# Nanobody substitutions against an actinomycete HMA domain-containing protein

The target is an HMA domain-containing protein from Actinomycetes.

Target sequence: MTTTVNVAGMTCGHCVSSVKEELAEVPGVTAVDVDLHSGGVSPVTIESSRELAPAEITEAVAEAGYSVA

Starting nanobody (VHH), numbered sequentially along the chain: QVQLVESGGGLVQAGGSLRLSCAASGSDISLYRMGWYRQAPGKERELVAAINRKGRPLYYADSVKGRFTISRDNAKNTVYLQMNSLKPEDTAVYYCAARLRGEYDDYWGQGTQVTVSS

In silico complex, binder last:
Amino acid sequence: MTTTVNVAGMTCGHCVSSVKEELAEVPGVTAVDVDLHSGGVSPVTIESSRELAPAEITEAVAEAGYSVA
Amino acid sequence: QVQLVESGGGLVQAGGSLRLSCAASGSDISLYRMGWYRQAPGKERELVAAINRKGRPLYYADSVKGRFTISRDNAKNTVYLQMNSLKPEDTAVYYCAARLRGEYDDYWGQGTQVTVSS
């Protein structure tokens, strides 16, 4: 399954790594790709083995220090 | 490389409680998202609960919400599953699983049997 969300507030590679690490902790996530748009809204594509609730994604992104737009 | 050993399983009557423990060695558990899975005979292994590295629960299966609580004690290198109001359908082998920060593969324990009689 593939889910794409837009994440605001990322500015650098460290930001990308933090978001990837937090999403990887969500059960069922198998891959995360970030298309960084520094200073704007960055699309994040999530591959998973199960359907993810929107709150699971929102909470993981918030744990990394960013927000879903 | 982390090794995981589950304990605390056994036979219990419906309505009873058990606490499972998963003791980790070979690595600091604070680096890992932890989870409990279970597998009943003839069924696929299912995720029961997960907890992030900082101790925030990430997931509970609908069938266990309000009855099971996942927790961790990083100082003891151990994760727990408190199981209350047990039902016969909770009968399964319970497995502890660990996922290192930034990775997608899990390390697994050997499992502990939980049997709930009516």

All structures and binding effects described here are computational predictions rather than measurements.

## CDR2 and the helical face

The first variant, R53K, is predicted to weaken binding. In the starting design, which serves as the parent, Arg53 of the binder's CDR2 forms salt bridges with Glu22 and Glu25 on a target helix. It also packs against Glu25 and hydrogen-bonds to it through the backbone. Lysine keeps the charge, but the variant cannot be placed on the target with confidence, which suggests that charge alone does not define a good fit here.

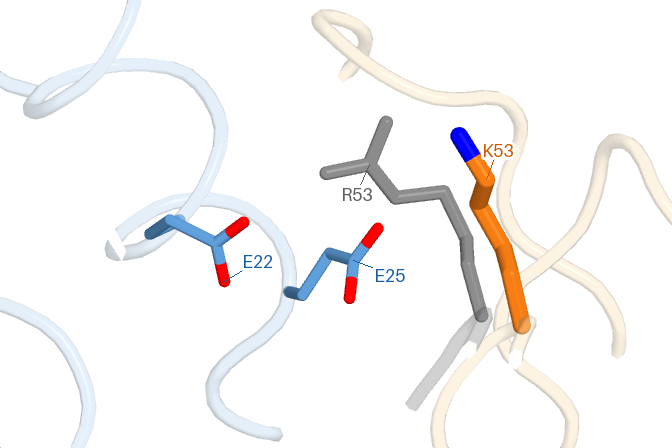
R53K beside target Glu22 and Glu25, with the old side chain in gray, the new one in orange and target residues in blue. Throughout, dashed lines are the polar contacts of just the one model drawn; the description keeps to bonds found in a majority of the models.

Predicted affinity is lower for the CDR2 pair A50T/R56G. The binder's Ala50 only grazes Pro27 in a target loop, whereas its Arg56 forms salt bridges with Glu59 and Glu63 on a second target helix. Glycine cannot make those bridges, and threonine adds a branched, polar group near the proline. No reliable complex emerges, and either substitution could be responsible.

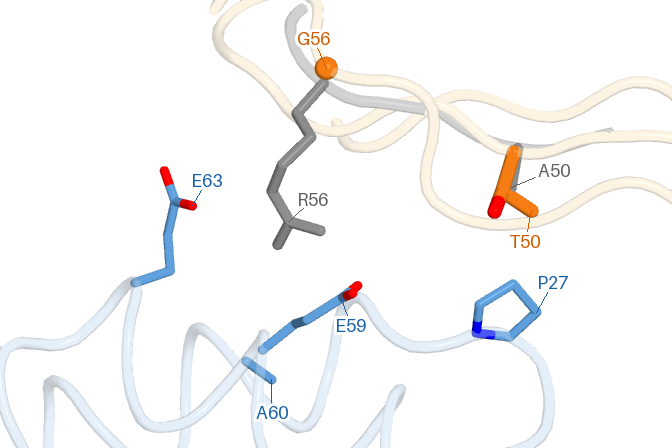
A50T/R56G laid onto the parent's pose, with target Pro27, Glu59, Ala60 and Glu63.

R53I is predicted to weaken binding relative to the parent. Isoleucine could offer a nonpolar surface to target Glu25, but it cannot reproduce the arginine's salt bridges to Glu22 and Glu25. The variant's placement is uncertain, so what the isoleucine does in this setting remains unresolved.

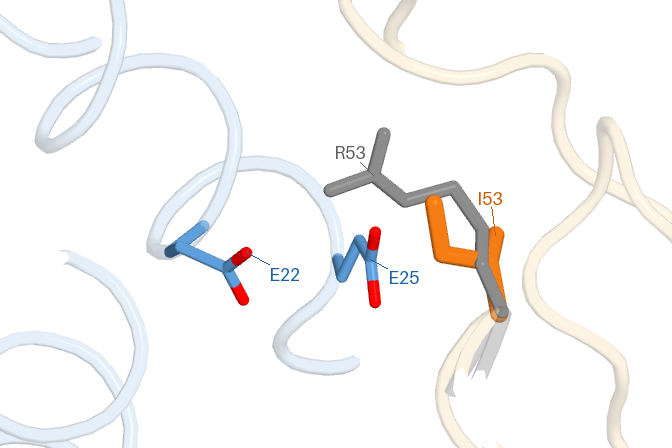
R53I with target Glu22 and Glu25.

With Y59D, predicted affinity falls below the parent's. Tyr59 of CDR2 rests against the target's loop residues Pro27 and Arg50. An aspartate might in principle pair with that arginine, yet the model finds no dependable binding mode. Losing the ring's packing surface, or adding negative charge near an acidic target, could account for the result.

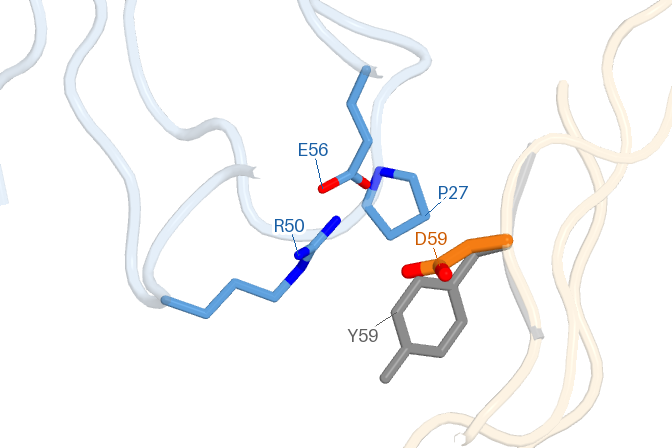
Y59D laid onto the parent's pose, with target Pro27, Arg50 and Glu56.

## CDR1, CDR3 and the target backbone

In CDR1, R33Y is predicted to weaken binding. The binder's Arg33 lies against target Glu25 and hydrogen-bonds to its backbone. Tyrosine can also donate a hydrogen bond, but from a rigid, uncharged ring with different geometry. It may be unable to reach the same acceptor, although the complex is too uncertain to show this.

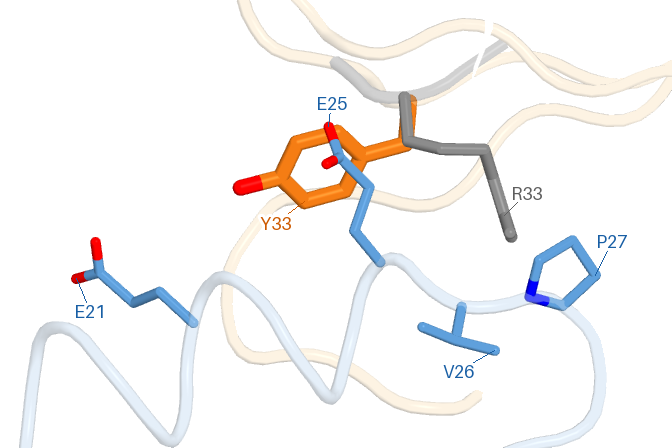
R33Y with target Glu21, Glu25, Val26 and Pro27.

R33I also has lower predicted affinity than the parent, and its orientation on the target is unsettled. The isoleucine side chain has no donor with which to replace the arginine's bond to the Glu25 backbone. Nonpolar packing alone therefore seems insufficient at this position.

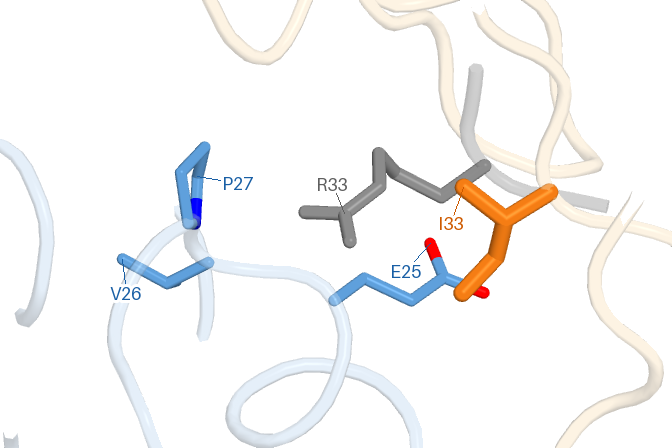
R33I with target Glu25, Val26 and Pro27.

Y104V, in CDR3, is predicted to weaken binding. The binder's Tyr104 spans target Ala24, Val29, Thr30 and Ala31, where the helix and loop meet a strand, and hydrogen-bonds to the backbone of Val32. Valine is much shorter and has no hydroxyl, so it probably can neither cover this patch nor make the bond. No convincing arrangement is found for it.

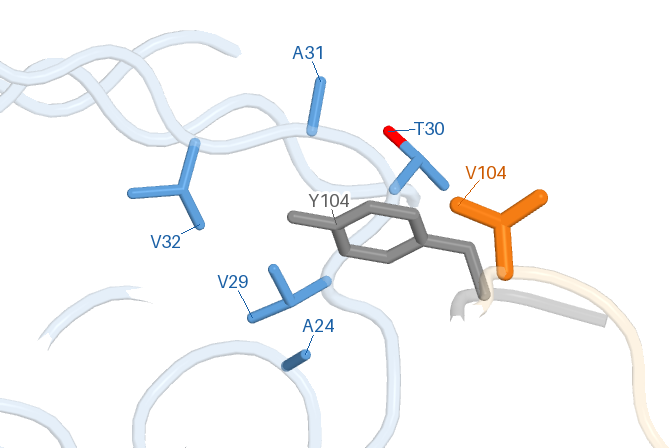
Y104V laid onto the parent's pose, with target Ala24 and Val29 through Val32.

## The CDR loops around Glu21 and Glu25

For N52S, predicted affinity is higher, and this variant becomes the parent. Asn52 of CDR2 makes only glancing contact with target Glu25 and Glu63, and the smaller serine brushes Glu25 alone. Nearby, the binder's Leu58 stops packing against target Pro27. These changes do not explain the gain, though a smaller residue may let CDR2 settle more comfortably.

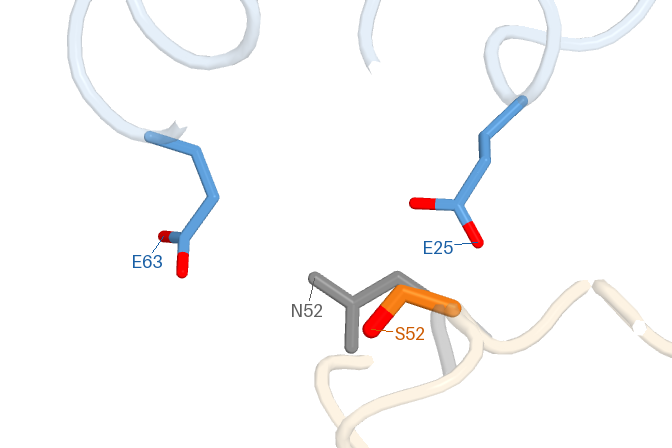
N52S with target Glu25 and Glu63.

Made in the new parent, R33K is predicted to weaken binding greatly. Lysine retains the positive charge but is shorter and lacks the flat guanidinium group, and the variant has no well-defined position on the target. Since tyrosine and isoleucine also fare poorly, the contact with Glu25 and its backbone appears to depend on arginine's particular reach and hydrogen-bonding geometry.

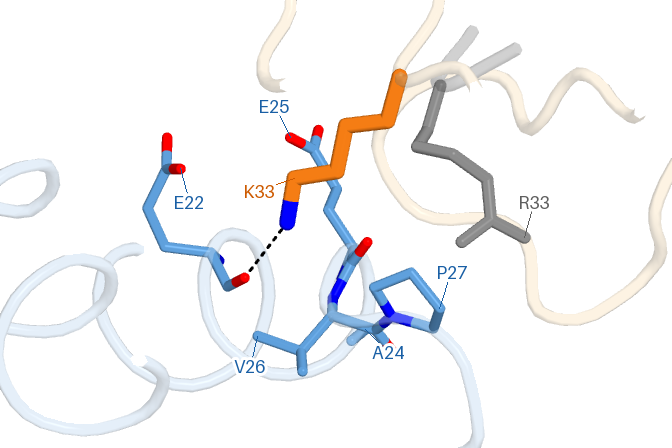
R33K with target Glu22 and Ala24 through Pro27.

Predicted affinity is far lower for A50L/Y104H. Leucine adds bulk where the binder's Ala50 just meets target Pro27. Histidine puts a smaller, more polar ring in place of Tyr104, which in this parent packs on target Ala24 and Val29 through Val32 and bonds to the Val32 backbone. Crowding at one site and poor reach at the other are both plausible, but the uncertain complex cannot separate them.

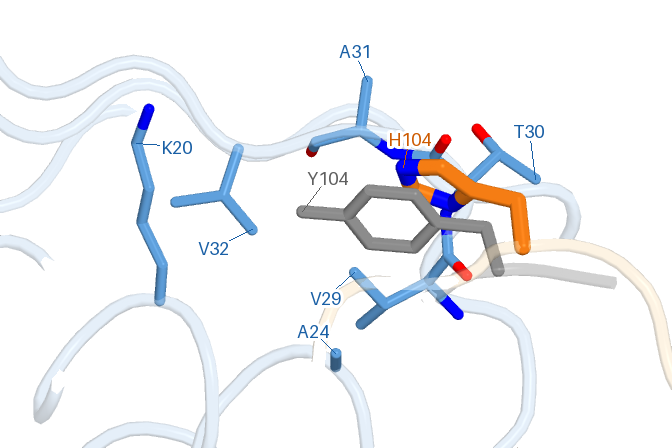
Y104H laid onto the parent's pose, with target Lys20, Ala24 and Val29 through Val32.

The CDR3 pair R101K/G102K is predicted to weaken binding sharply. The binder's Arg101 packs against target Glu21, while Gly102 sits in faint contact with Glu21 and Ala24. Extra positive charge might seem suited to this acidic helix, yet the variant cannot be positioned reliably. A long side chain may not fit where glycine sat, or the arginine's packing may be missed, and the two effects cannot be told apart.

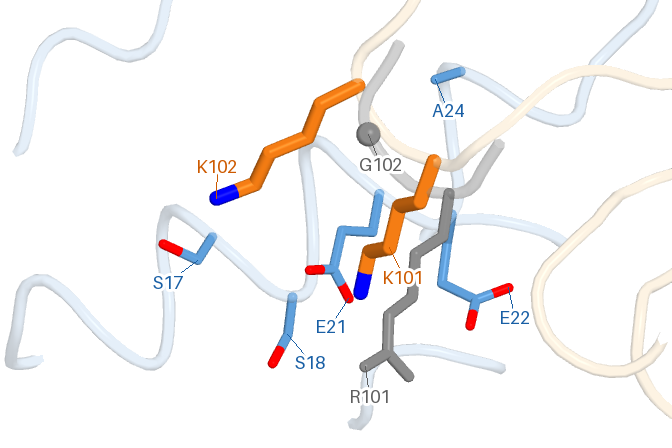
R101K/G102K laid onto the parent's pose, with target Ser17, Ser18, Glu21, Glu22 and Ala24.

R53I, now made in the parent carrying Ser52, is predicted to strengthen binding and is carried forward. Here Arg53 forms salt bridges with target Glu21, Glu22 and Glu25. Isoleucine gives these up but keeps the packing and the backbone hydrogen bond with Glu25, while the binder's Tyr59 loses its contact with target Pro27. Exposed salt bridges can be worth little once the cost of displacing water is paid, so compact packing may serve better. The same substitution lowers predicted affinity beside Asn52, which suggests that its value depends on how the neighboring residue shapes the loop.

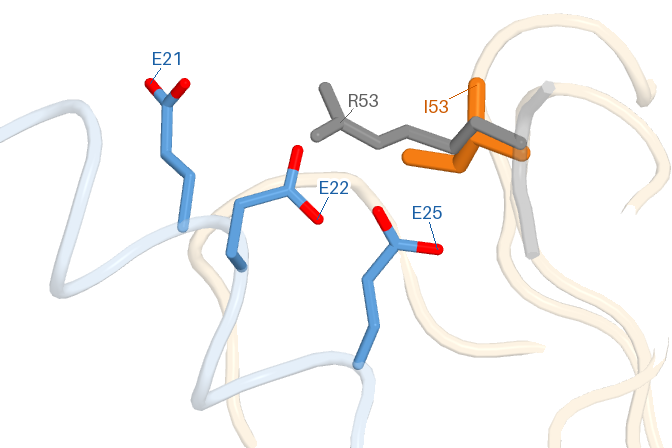
R53I with target Glu21, Glu22 and Glu25.

## CDR3 and the periphery

Y104A is predicted to weaken binding severely. Alanine removes both the ring that covers target Ala24 and Val29 through Val32 and the hydroxyl available to the Val32 backbone, and no trustworthy complex is obtained. Together with the valine variant, this suggests that the patch needs a long, broad side chain, probably with a polar tip.

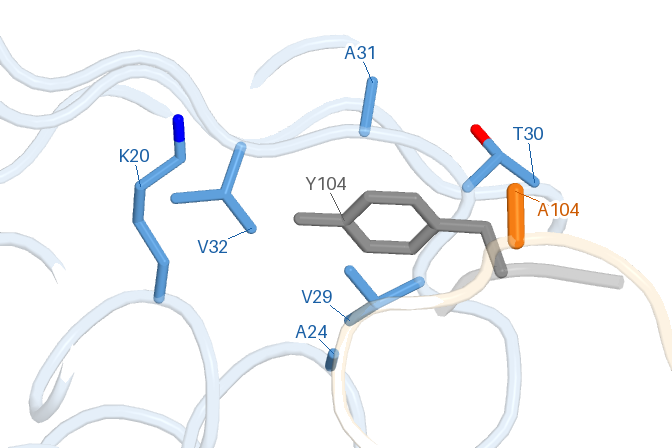
Y104A laid onto the parent's pose, with target Lys20, Ala24 and Val29 through Val32.

L31D/E103Q has higher predicted affinity and becomes the parent. Neither leucine nor aspartate at binder position 31, in CDR1, makes a lasting contact with the target. At CDR3 position 103, glutamine only skims target Ala24, as glutamate does. Direct contacts thus do not account for the gain. Removing a negative charge near the acidic helix may help, as may replacing a hydrophobic residue outside the interface, but neither substitution is tested alone.

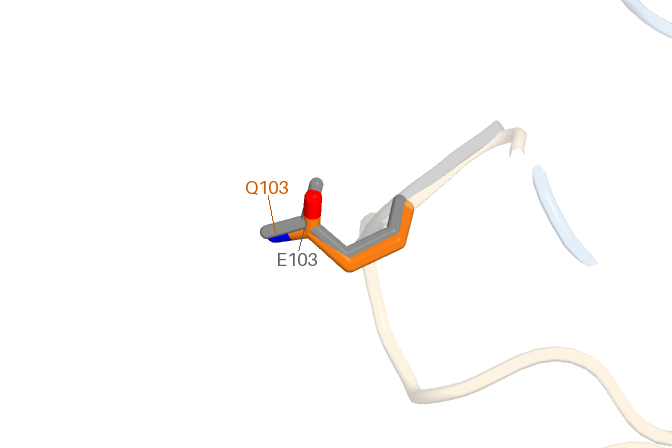
E103Q, with no target residue close enough to be drawn.

With G102S, predicted affinity drops steeply. Serine keeps the glycine's marginal contacts with target Glu21 and Ala24, but the binder's Tyr104 no longer packs against target Val32. Glycine permits backbone conformations that other residues disfavor, so even a small side chain may reshape CDR3 and shift the tyrosine. This would also fit the result for the pair containing G102K.

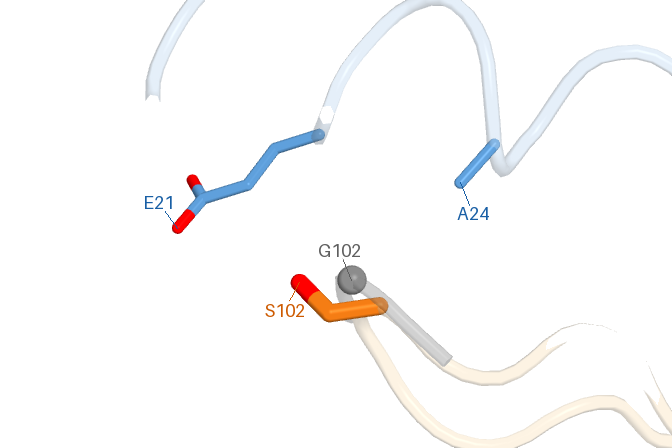
G102S with target Glu21 and Ala24.

## CDR2 between the helices and loops

R56E is predicted to weaken binding substantially. The binder's Arg56 pairs with target Glu59 and Glu63, whereas the glutamate, probably repelled by them, holds no stable contact. The effect spreads along CDR2, where Ile53 and Leu58 both lose their hold on target Glu25. The binder's Leu58 and Tyr59 now pack on target Pro27, and Tyr104 gains a hydrogen bond to the target's Lys20 backbone, but these additions evidently do not compensate.

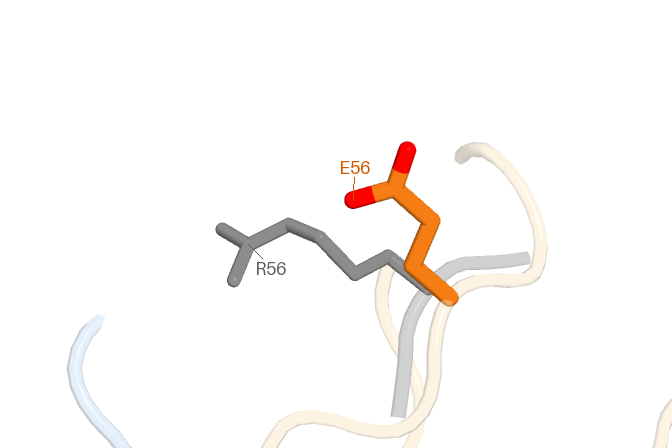
R56E with the parent laid onto the variant's pose, where no target residue is close enough to be drawn.

Predicted affinity is much lower with Y59W. In this parent, the binder's Tyr59 packs against target Arg50. Tryptophan is still aromatic, but it is bulkier and lacks the hydroxyl, and the model cannot settle on a complex. With aspartate also disfavored, the site seems to suit a ring of about tyrosine's size.

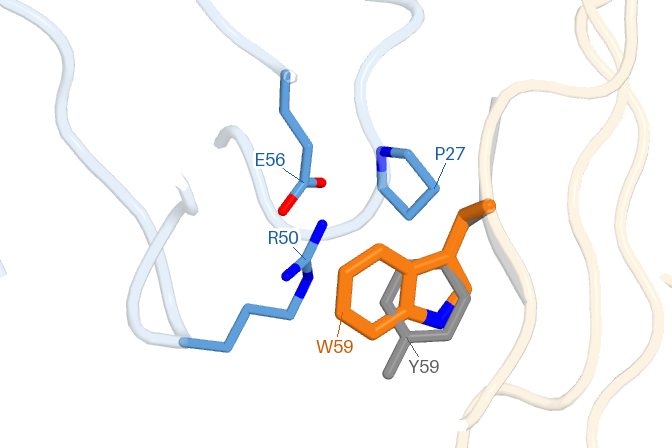
Y59W laid onto the parent's pose, with target Pro27, Arg50 and Glu56.

I53N is predicted to weaken binding markedly. Isoleucine packs against target Glu25 and shares a backbone hydrogen bond with it, whereas asparagine makes no persistent contact. The binder's Arg33 also stops packing on Glu25, and Arg56 loses its salt bridges with target Glu59 and Glu63. In exchange, Arg33 bonds to the target's Ala24 backbone, and Leu58 and Tyr59 pack on Pro27. As with R56E, added contact with Pro27 accompanies a loss of contact with the helices, suggesting that in this parent Ile53 helps keep CDR2 seated.

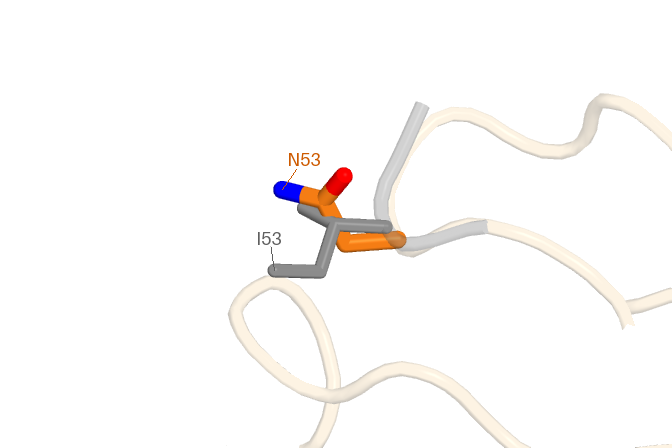
I53N with the parent laid onto the variant's pose, where no target residue is close enough to be drawn.

## The assembled interface

The best design carries L31D/N52S/R53I/E103Q. Its predicted affinity is far higher than that of the starting nanobody, and its interface is modelled with confidence.

Final sequence: QVQLVESGGGLVQAGGSLRLSCAASGSDISDYRMGWYRQAPGKERELVAAISIKGRPLYYADSVKGRFTISRDNAKNTVYLQMNSLKPEDTAVYYCAARLRGQYDDYWGQGTQVTVSS

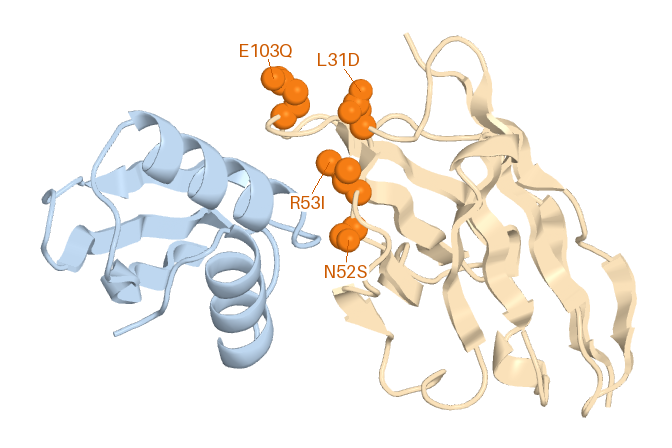
The final complex, with the target in pale blue, the binder in pale orange and the side chains that differ from the start as orange spheres.

## What the target wants from a binder

The predictions favor a binder centered on target Glu25, with Arg33, Ile53 and Leu58 packed around it. Position 33 prefers arginine, which also bonds to the target backbone. Position 53 prefers isoleucine when the small Ser52 lies beside it, but arginine beside Asn52. On the second helix, target Glu59 and Glu63 are met by positive charges, with the binder's Arg56 pairing with both and Lys54 with Glu63.

In CDR3, the predictions favor tyrosine at 104 to cover target Ala24 and Val29 through Val32 and to bond to the Val32 backbone, with glycine at 102 apparently preserving the loop's shape. The binder's Arg99 bonds to the backbone of target Ala24 and Val29, and Arg101 packs on Glu21. At the target's loops, the binder's Leu47 and Ala50 meet Pro27, and Tyr59 meets Arg50. Binder positions 47, 54, 58 and 99 are never varied, so their roles rest on modelled contacts alone. Asp31 and Gln103 are favored as a pair.

The predictions disfavor a negative charge at binder position 56, asparagine at 53, aspartate or tryptophan at 59, a side chain at 102 and a smaller residue at 104. Lysine is a poor stand-in for arginine at 33 and 53. Although the target surface is acidic, the predictions reward positive charge only where the side chain's shape also fits.